# Substitutions in a minibinder against Maeo_0637

The binder covers a patch made mostly of loops on Maeo_0637, a UPF0146 protein from Methanococcaceae. This surface offers tyrosine, leucine and proline side chains for packing, along with charged residues and exposed backbone for polar contacts.

Target sequence: MDYVCDYIIKNYYHVKNENDKKNSESFKIIEIGVGYYFNIAKSLNNHENLNLIVIDANNDAVEKAKKEGLNAFVDDIFNPKLDIYKDADLIYSIRPPRDLQPFILNICKKYGISLLIKPLYGETPINDLKLINYKGNALYCFNPY

Starting design, a helical minibinder of 63 residues: GATPEELREWERLAAEMKRIAEERGDPMMLYLASKYAFDVEQPGDVAEDLEFLRIQFEGLVAQ

Predicted complex (target, then binder):
Amino acid sequence: MDYVCDYIIKNYYHVKNENDKKNSESFKIIEIGVGYYFNIAKSLNNHENLNLIVIDANNDAVEKAKKEGLNAFVDDIFNPKLDIYKDADLIYSIRPPRDLQPFILNICKKYGISLLIKPLYGETPINDLKLINYKGNALYCFNPY
Amino acid sequence: GATPEELREWERLAAEMKRIAEERGDPMMLYLASKYAFDVEQPGDVAEDLEFLRIQFEGLVAQ
């Protein structure tokens, strides 16, 4: 299992299930900037009670994500228009361009959503993201509470 | 770490992405090429980043 998938399952998905054992609400998770790299999303999409949505500004990438069985939508995070973010439990992004990261963070701050970013090797976090090391891998996180 | 072959492939992909972006007049591809170009002085995890970028680039070229 990819380290990002493992981290999400152990630190967000299982934590919510433990806290909400009597409520059958699904865990809502959104990947921003999926592009053509579907490995993480497909692995997460195999989990029971995990409601995954993937987002990209590129319509061709979204259409290909749909063909891979993903619930995919077009949105430009530099100017987001969809109303699907507000009730997400987690937003994550895999190696997003650095200039996109503040806009992802703004969505998370606006709606009180946890954020997880897997950066490119050798990056440093933007302001308000905390660098963590998970099994030798750098991750950036934001926790609204 | 990154092998000499992996570093050469990285440089080839970045240059090819830029060339195709200029040929197509596609500012988003040019933006992505410039943001995914990086200095691989530290050999550790370049192979995973390279595979990620290869997949993204191949998808963009094929659209």

All structures and outcomes here come from a model's predictions, and none is measured. Each round makes one substitution in the current lead, meaning the best binder so far.

## Round 1: Y31R

Binder Y31, on helix 2, lies against target P97 and D99 and hydrogen bonds to the latter. With arginine there, the design is about as likely to bind, by the model, so the starting design remains the current lead.

R31 forms a salt bridge with target D99 and reaches F78, while binder I55 loses touch with target Y36. The gains and losses may cancel.

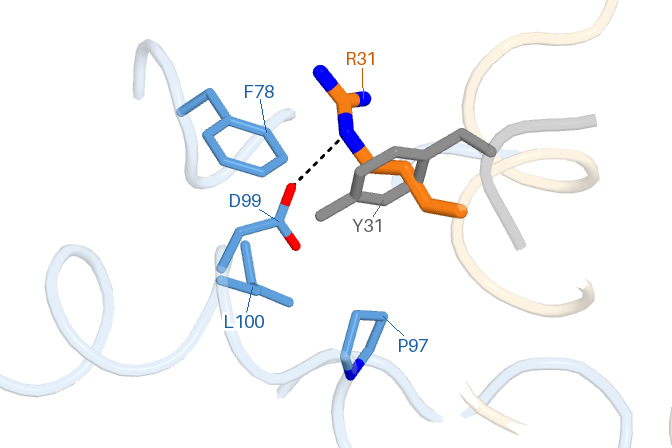
Y31R beside target F78, P97, D99 and L100, with the old side chain gray, the new one orange and target residues blue. Throughout, dashed lines are the polar contacts of just the one model drawn; a bond that most other predictions lack is treated as absent in the text.

## Round 2: G59T

Binder G59, on helix 3, only grazes target Y36, D60 and K64. Threonine is expected to hurt, and glycine stays.

The model cannot place this variant reliably, so its contacts are unknown. A branched side chain may crowd a spot where the helix passes close to the target.

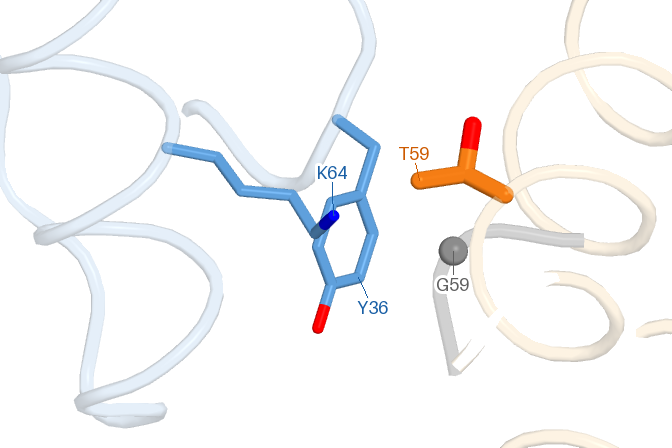
G59T with target Y36 and K64.

## Round 3: Q63F

The binder's last residue, Q63, hydrogen bonds to target Y36 and N58 and rests against D60. By the model, phenylalanine makes binding less likely, and it is dropped.

No dependable pose emerges. A phenyl ring cannot replace the amide's hydrogen bonds, which plausibly accounts for the loss.

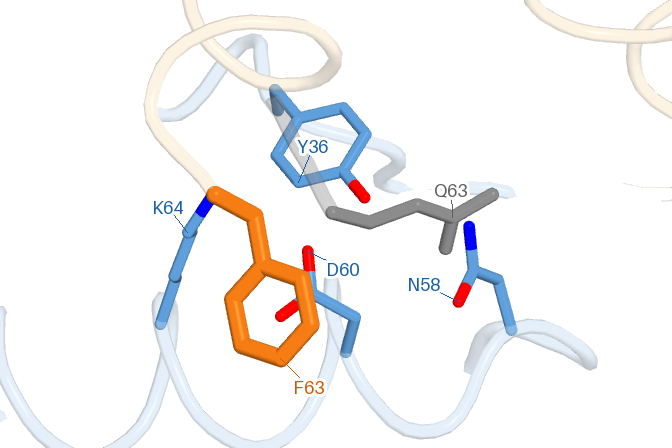
Q63F with target Y36, N58, D60 and K64.

## Round 4: G59V

Valine replaces binder G59, which skims target Y36, D60 and K64. This is expected to hurt badly and is not kept.

The binder's placement is again uncertain. Valine has roughly threonine's shape with a methyl in place of the hydroxyl, so it may cause similar crowding while suiting the polar neighbors less.

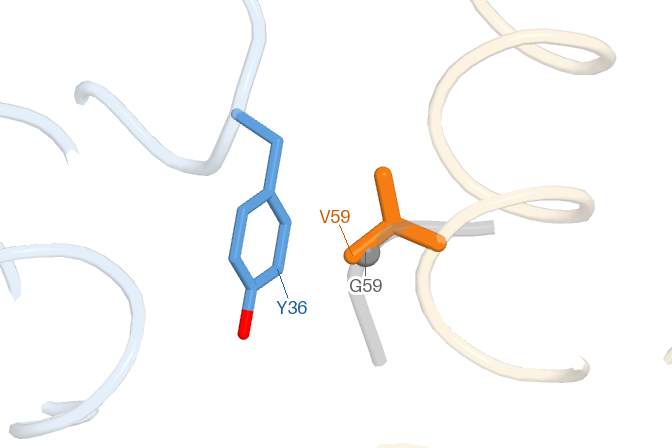
G59V next to target Y36.

## Round 5: F52D

Binder F52, on helix 3, nestles against target Y37, I94 and R95. The aspartate variant is less likely to bind, by the model, so F52 stays.

Aspartate could in principle pair with target R95, but there is no trustworthy pose to support that. Losing the ring's broad packing surface probably matters more.

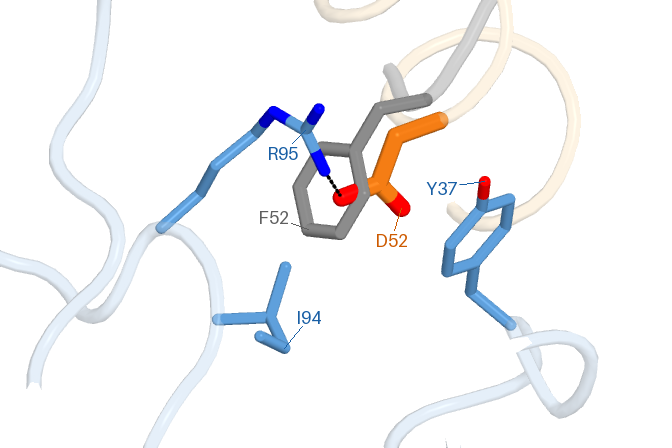
F52D with target Y37, I94 and R95.

## Round 6: Y31M

Methionine replaces binder Y31, removing the ring on target P97 and the hydrogen bond to D99. It is expected to neither help nor hurt, and the current lead stands.

M31 lies against target F78, P97 and D99. As with arginine, a long, flexible side chain seems an adequate substitute for the ring.

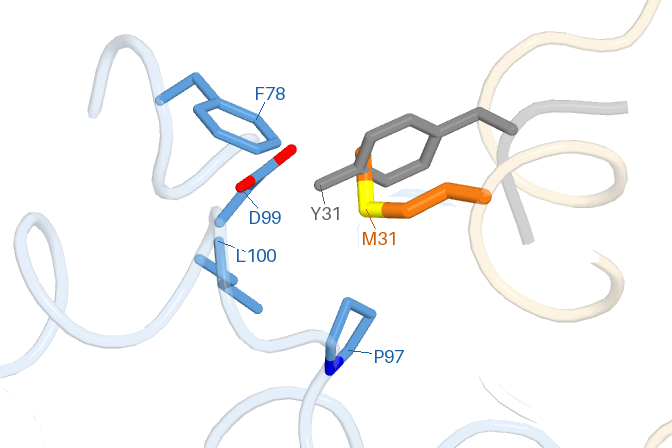
Y31M with target F78, P97, D99 and L100.

## Round 7: F52L

Leucine takes the place of binder F52 against target Y37, I94 and R95. The model makes this design less likely to bind, and it is set aside.

Its pose is too uncertain to read. Since leucine and aspartate both fall short, the site probably favors the size and flat face of the ring, beyond simple hydrophobicity.

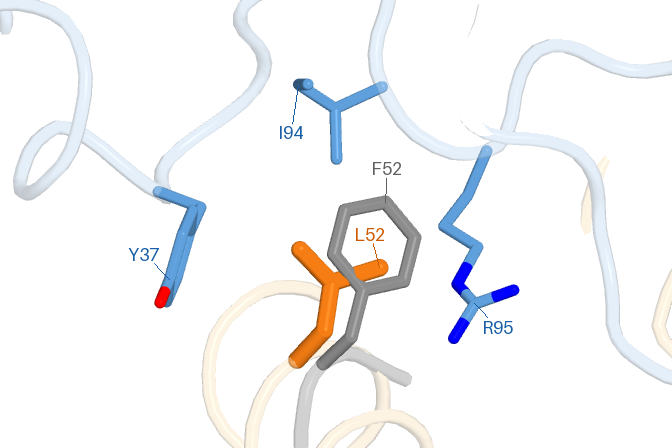
F52L with target Y37, I94 and R95.

## Round 8: G59I

Binder G59, in marginal contact with target Y36, D60 and K64, becomes isoleucine. Binding is far less likely, by the model, and glycine is retained.

There is no reliable pose. Threonine, valine and isoleucine all branch at the beta carbon, so a lack of room for that shape would fit all of them. Unbranched residues are untested.

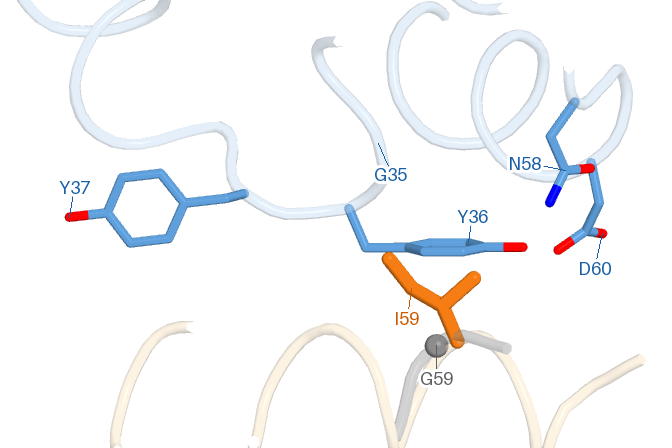
G59I laid onto the earlier design's pose, with target G35, Y36, Y37, N58 and D60.

## Round 9: Q63W

Tryptophan replaces binder Q63, the hydrogen-bonding partner of target Y36 and N58. The substitution is expected to hurt and is discarded.

The model does not settle on a placement. As with phenylalanine, a bulky ring seems a poor replacement for a slim amide that both donates and accepts hydrogen bonds.

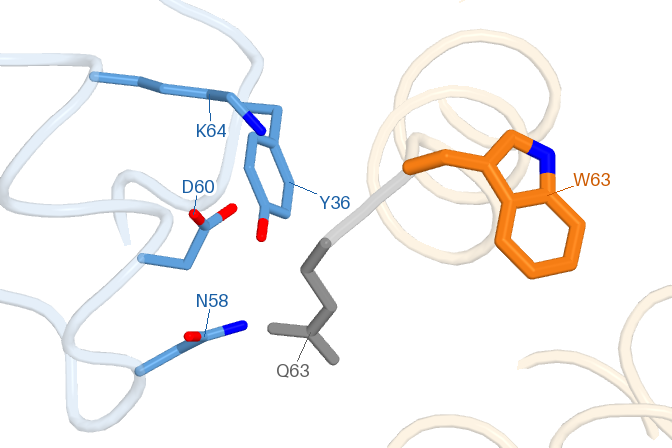
Q63W laid onto the earlier design's pose, with target Y36, N58, D60 and K64.

## Round 10: Y36N

The binder's own Y36, on helix 2, hydrogen bonds to the backbone of target R95 and touches P97 and L120. Asparagine leaves the predicted likelihood of binding about the same and is not adopted.

N36 makes no consistent contact with the target, which suggests the tyrosine contributes less than its contacts imply.

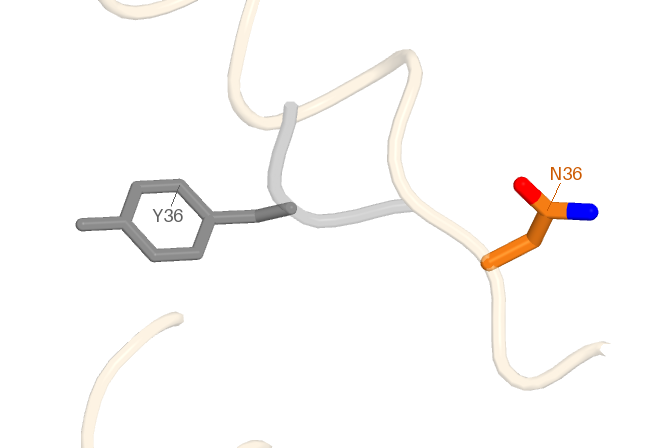
Y36N with the old binder laid onto the new pose and no target residue close enough to draw.

## Round 11: D49L

Binder D49, on helix 3, forms a salt bridge with target R95, touches L120 and hydrogen bonds to the backbone of Y121. Leucine is expected to make little difference, so aspartate stays.

L49 leans on target R95. Binder E48 gains packing and a hydrogen bond with target Y3, and binder F52 reaches target M1, while binder Q56 loses target G35. The new contacts may offset the lost polar ones.

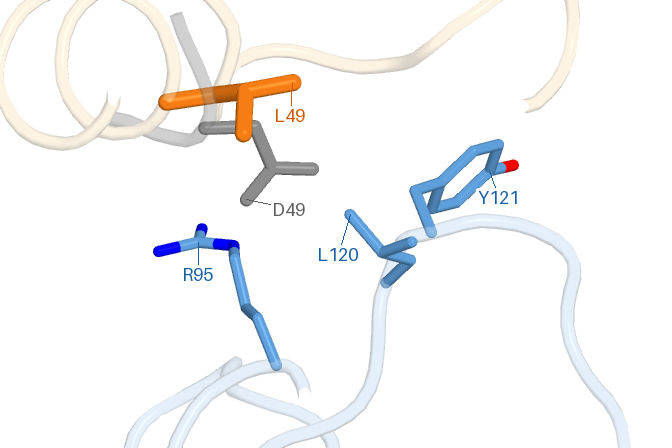
D49L with target R95, L120 and Y121.

## Round 12: E11Q

Binder E11, on helix 1, has no persistent contact with the target. With glutamine, the design is far more likely to bind, by the model, and becomes the current lead.

Q11 makes no lasting contact either. Elsewhere, binder L53 now meets target L120, and binder Q56 adds a hydrogen bond to the backbone of target V34. Removing a charge may change how the helices settle, but the contacts do not show how the effect arises.

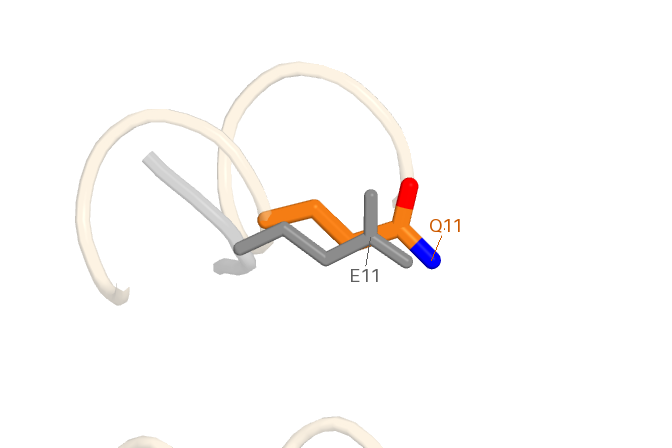
E11Q with the old binder laid onto the new pose and no target residue near enough to show.

## Round 13: L30I

Binder L30, on helix 2, also lacks a regular target partner. Isoleucine is expected to hurt greatly, so the current lead keeps E11Q alone.

I30 does not engage the target, yet the pose shifts and the contacts gained with E11Q disappear. Binder Y31, K35 and Y36 instead pick up target F78, D99 and the R95 backbone, respectively. Beta branching may disturb the binder's own helix packing and alter the face it presents.

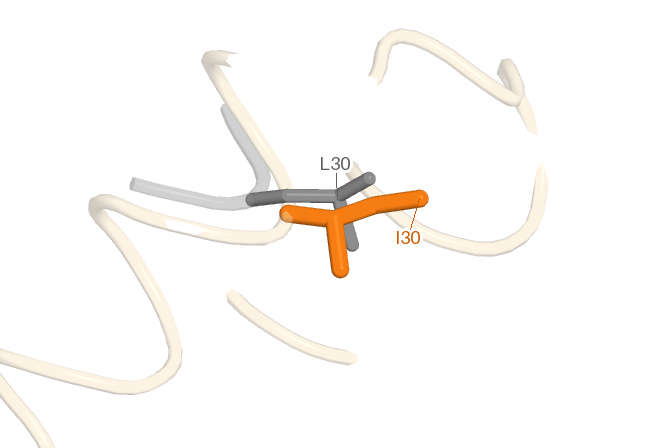
L30I with the old binder laid onto the new pose and no target residue within drawing range.

## Round 14: D39L

Binder D39, on helix 2, just brushes target L120. Leucine is expected to help, and it joins E11Q in the current lead.

L39 sits against target L120 and Y121. That tyrosine also gains a hydrogen bond from the backbone of binder G44 and packing from binder D49. A nonpolar side chain likely suits this hydrophobic spot better than a carboxylate, which is costly to strip of water.

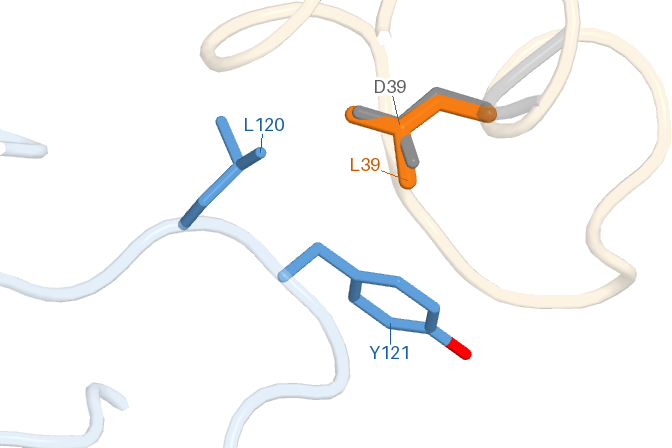
D39L with target L120 and Y121.

## Round 15: L53I

Binder L53, on helix 3, rests on target L120. The isoleucine variant is about equally likely to bind, by the model, and is not carried forward.

I53 keeps only a glancing contact with target L120, so close packing here seems dispensable and is unlikely to explain the effect of E11Q by itself.

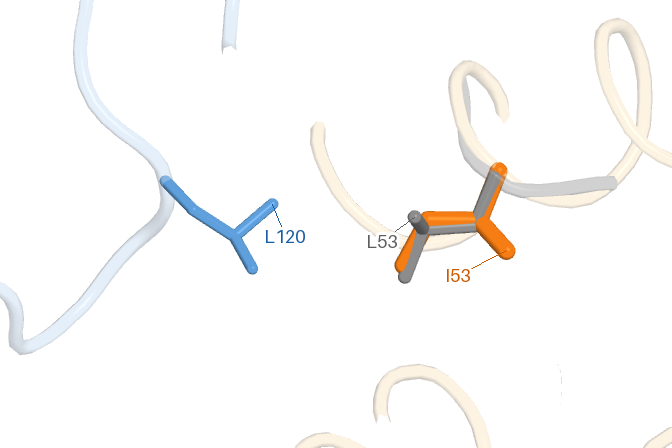
L53I beside target L120.

## Round 16: D45K

Binder D45, in a loop, lightly touches target Y121. Reversing its charge with lysine is expected to be neutral, and the current lead is unchanged.

K45 has the same faint contact. The position probably faces mostly solvent, where either charge is tolerated.

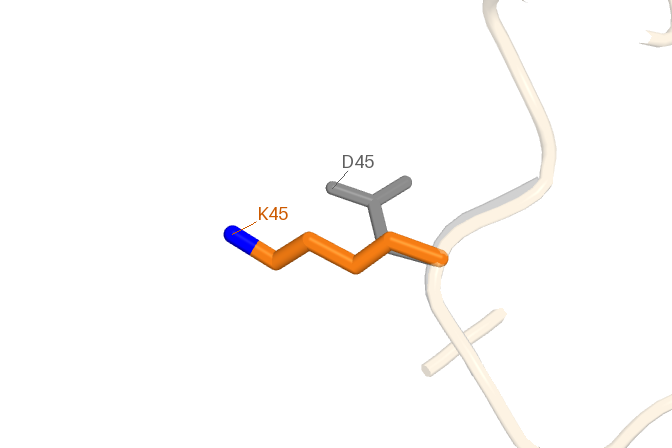
D45K, with no target residue close enough to draw.

## The final design: E11Q/D39L

The best design overall carries E11Q/D39L. By the model, it is far more likely to bind than the starting design, and its interface is predicted with confidence.

Final sequence: GATPEELREWQRLAAEMKRIAEERGDPMMLYLASKYAFLVEQPGDVAEDLEFLRIQFEGLVAQ

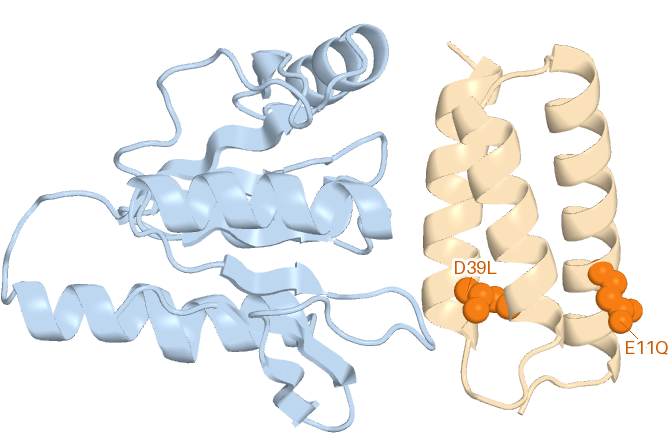
The whole final complex, with the target pale blue, the binder pale orange and the E11Q/D39L side chains as orange spheres.

## What this target wants from a binder

The predictions favor an interface built around helix 3, with an aromatic ring at binder position 52 against target Y37, I94 and R95. Binder Q63 supplies an amide for target Y36 and N58. On helix 2, leucine is preferred to aspartate at position 39, facing target L120 and Y121.

In the modelled complex, binder Q56 also hydrogen bonds to the backbone of target V34 and Y36, binder I55 and L60 cover target Y37 and Y36, and binder E48 pairs with target R95. No substitution tests those positions. Binder positions 31, 36, 45, 49 and 53 tolerate the replacements tried, even where a hydrogen bond or salt bridge is lost.

Residues outside the interface matter too, with glutamine strongly favored over glutamate at binder position 11. The predictions argue against isoleucine at binder position 30, aspartate or leucine at 52, beta-branched residues in place of G59, and large aromatics at 63.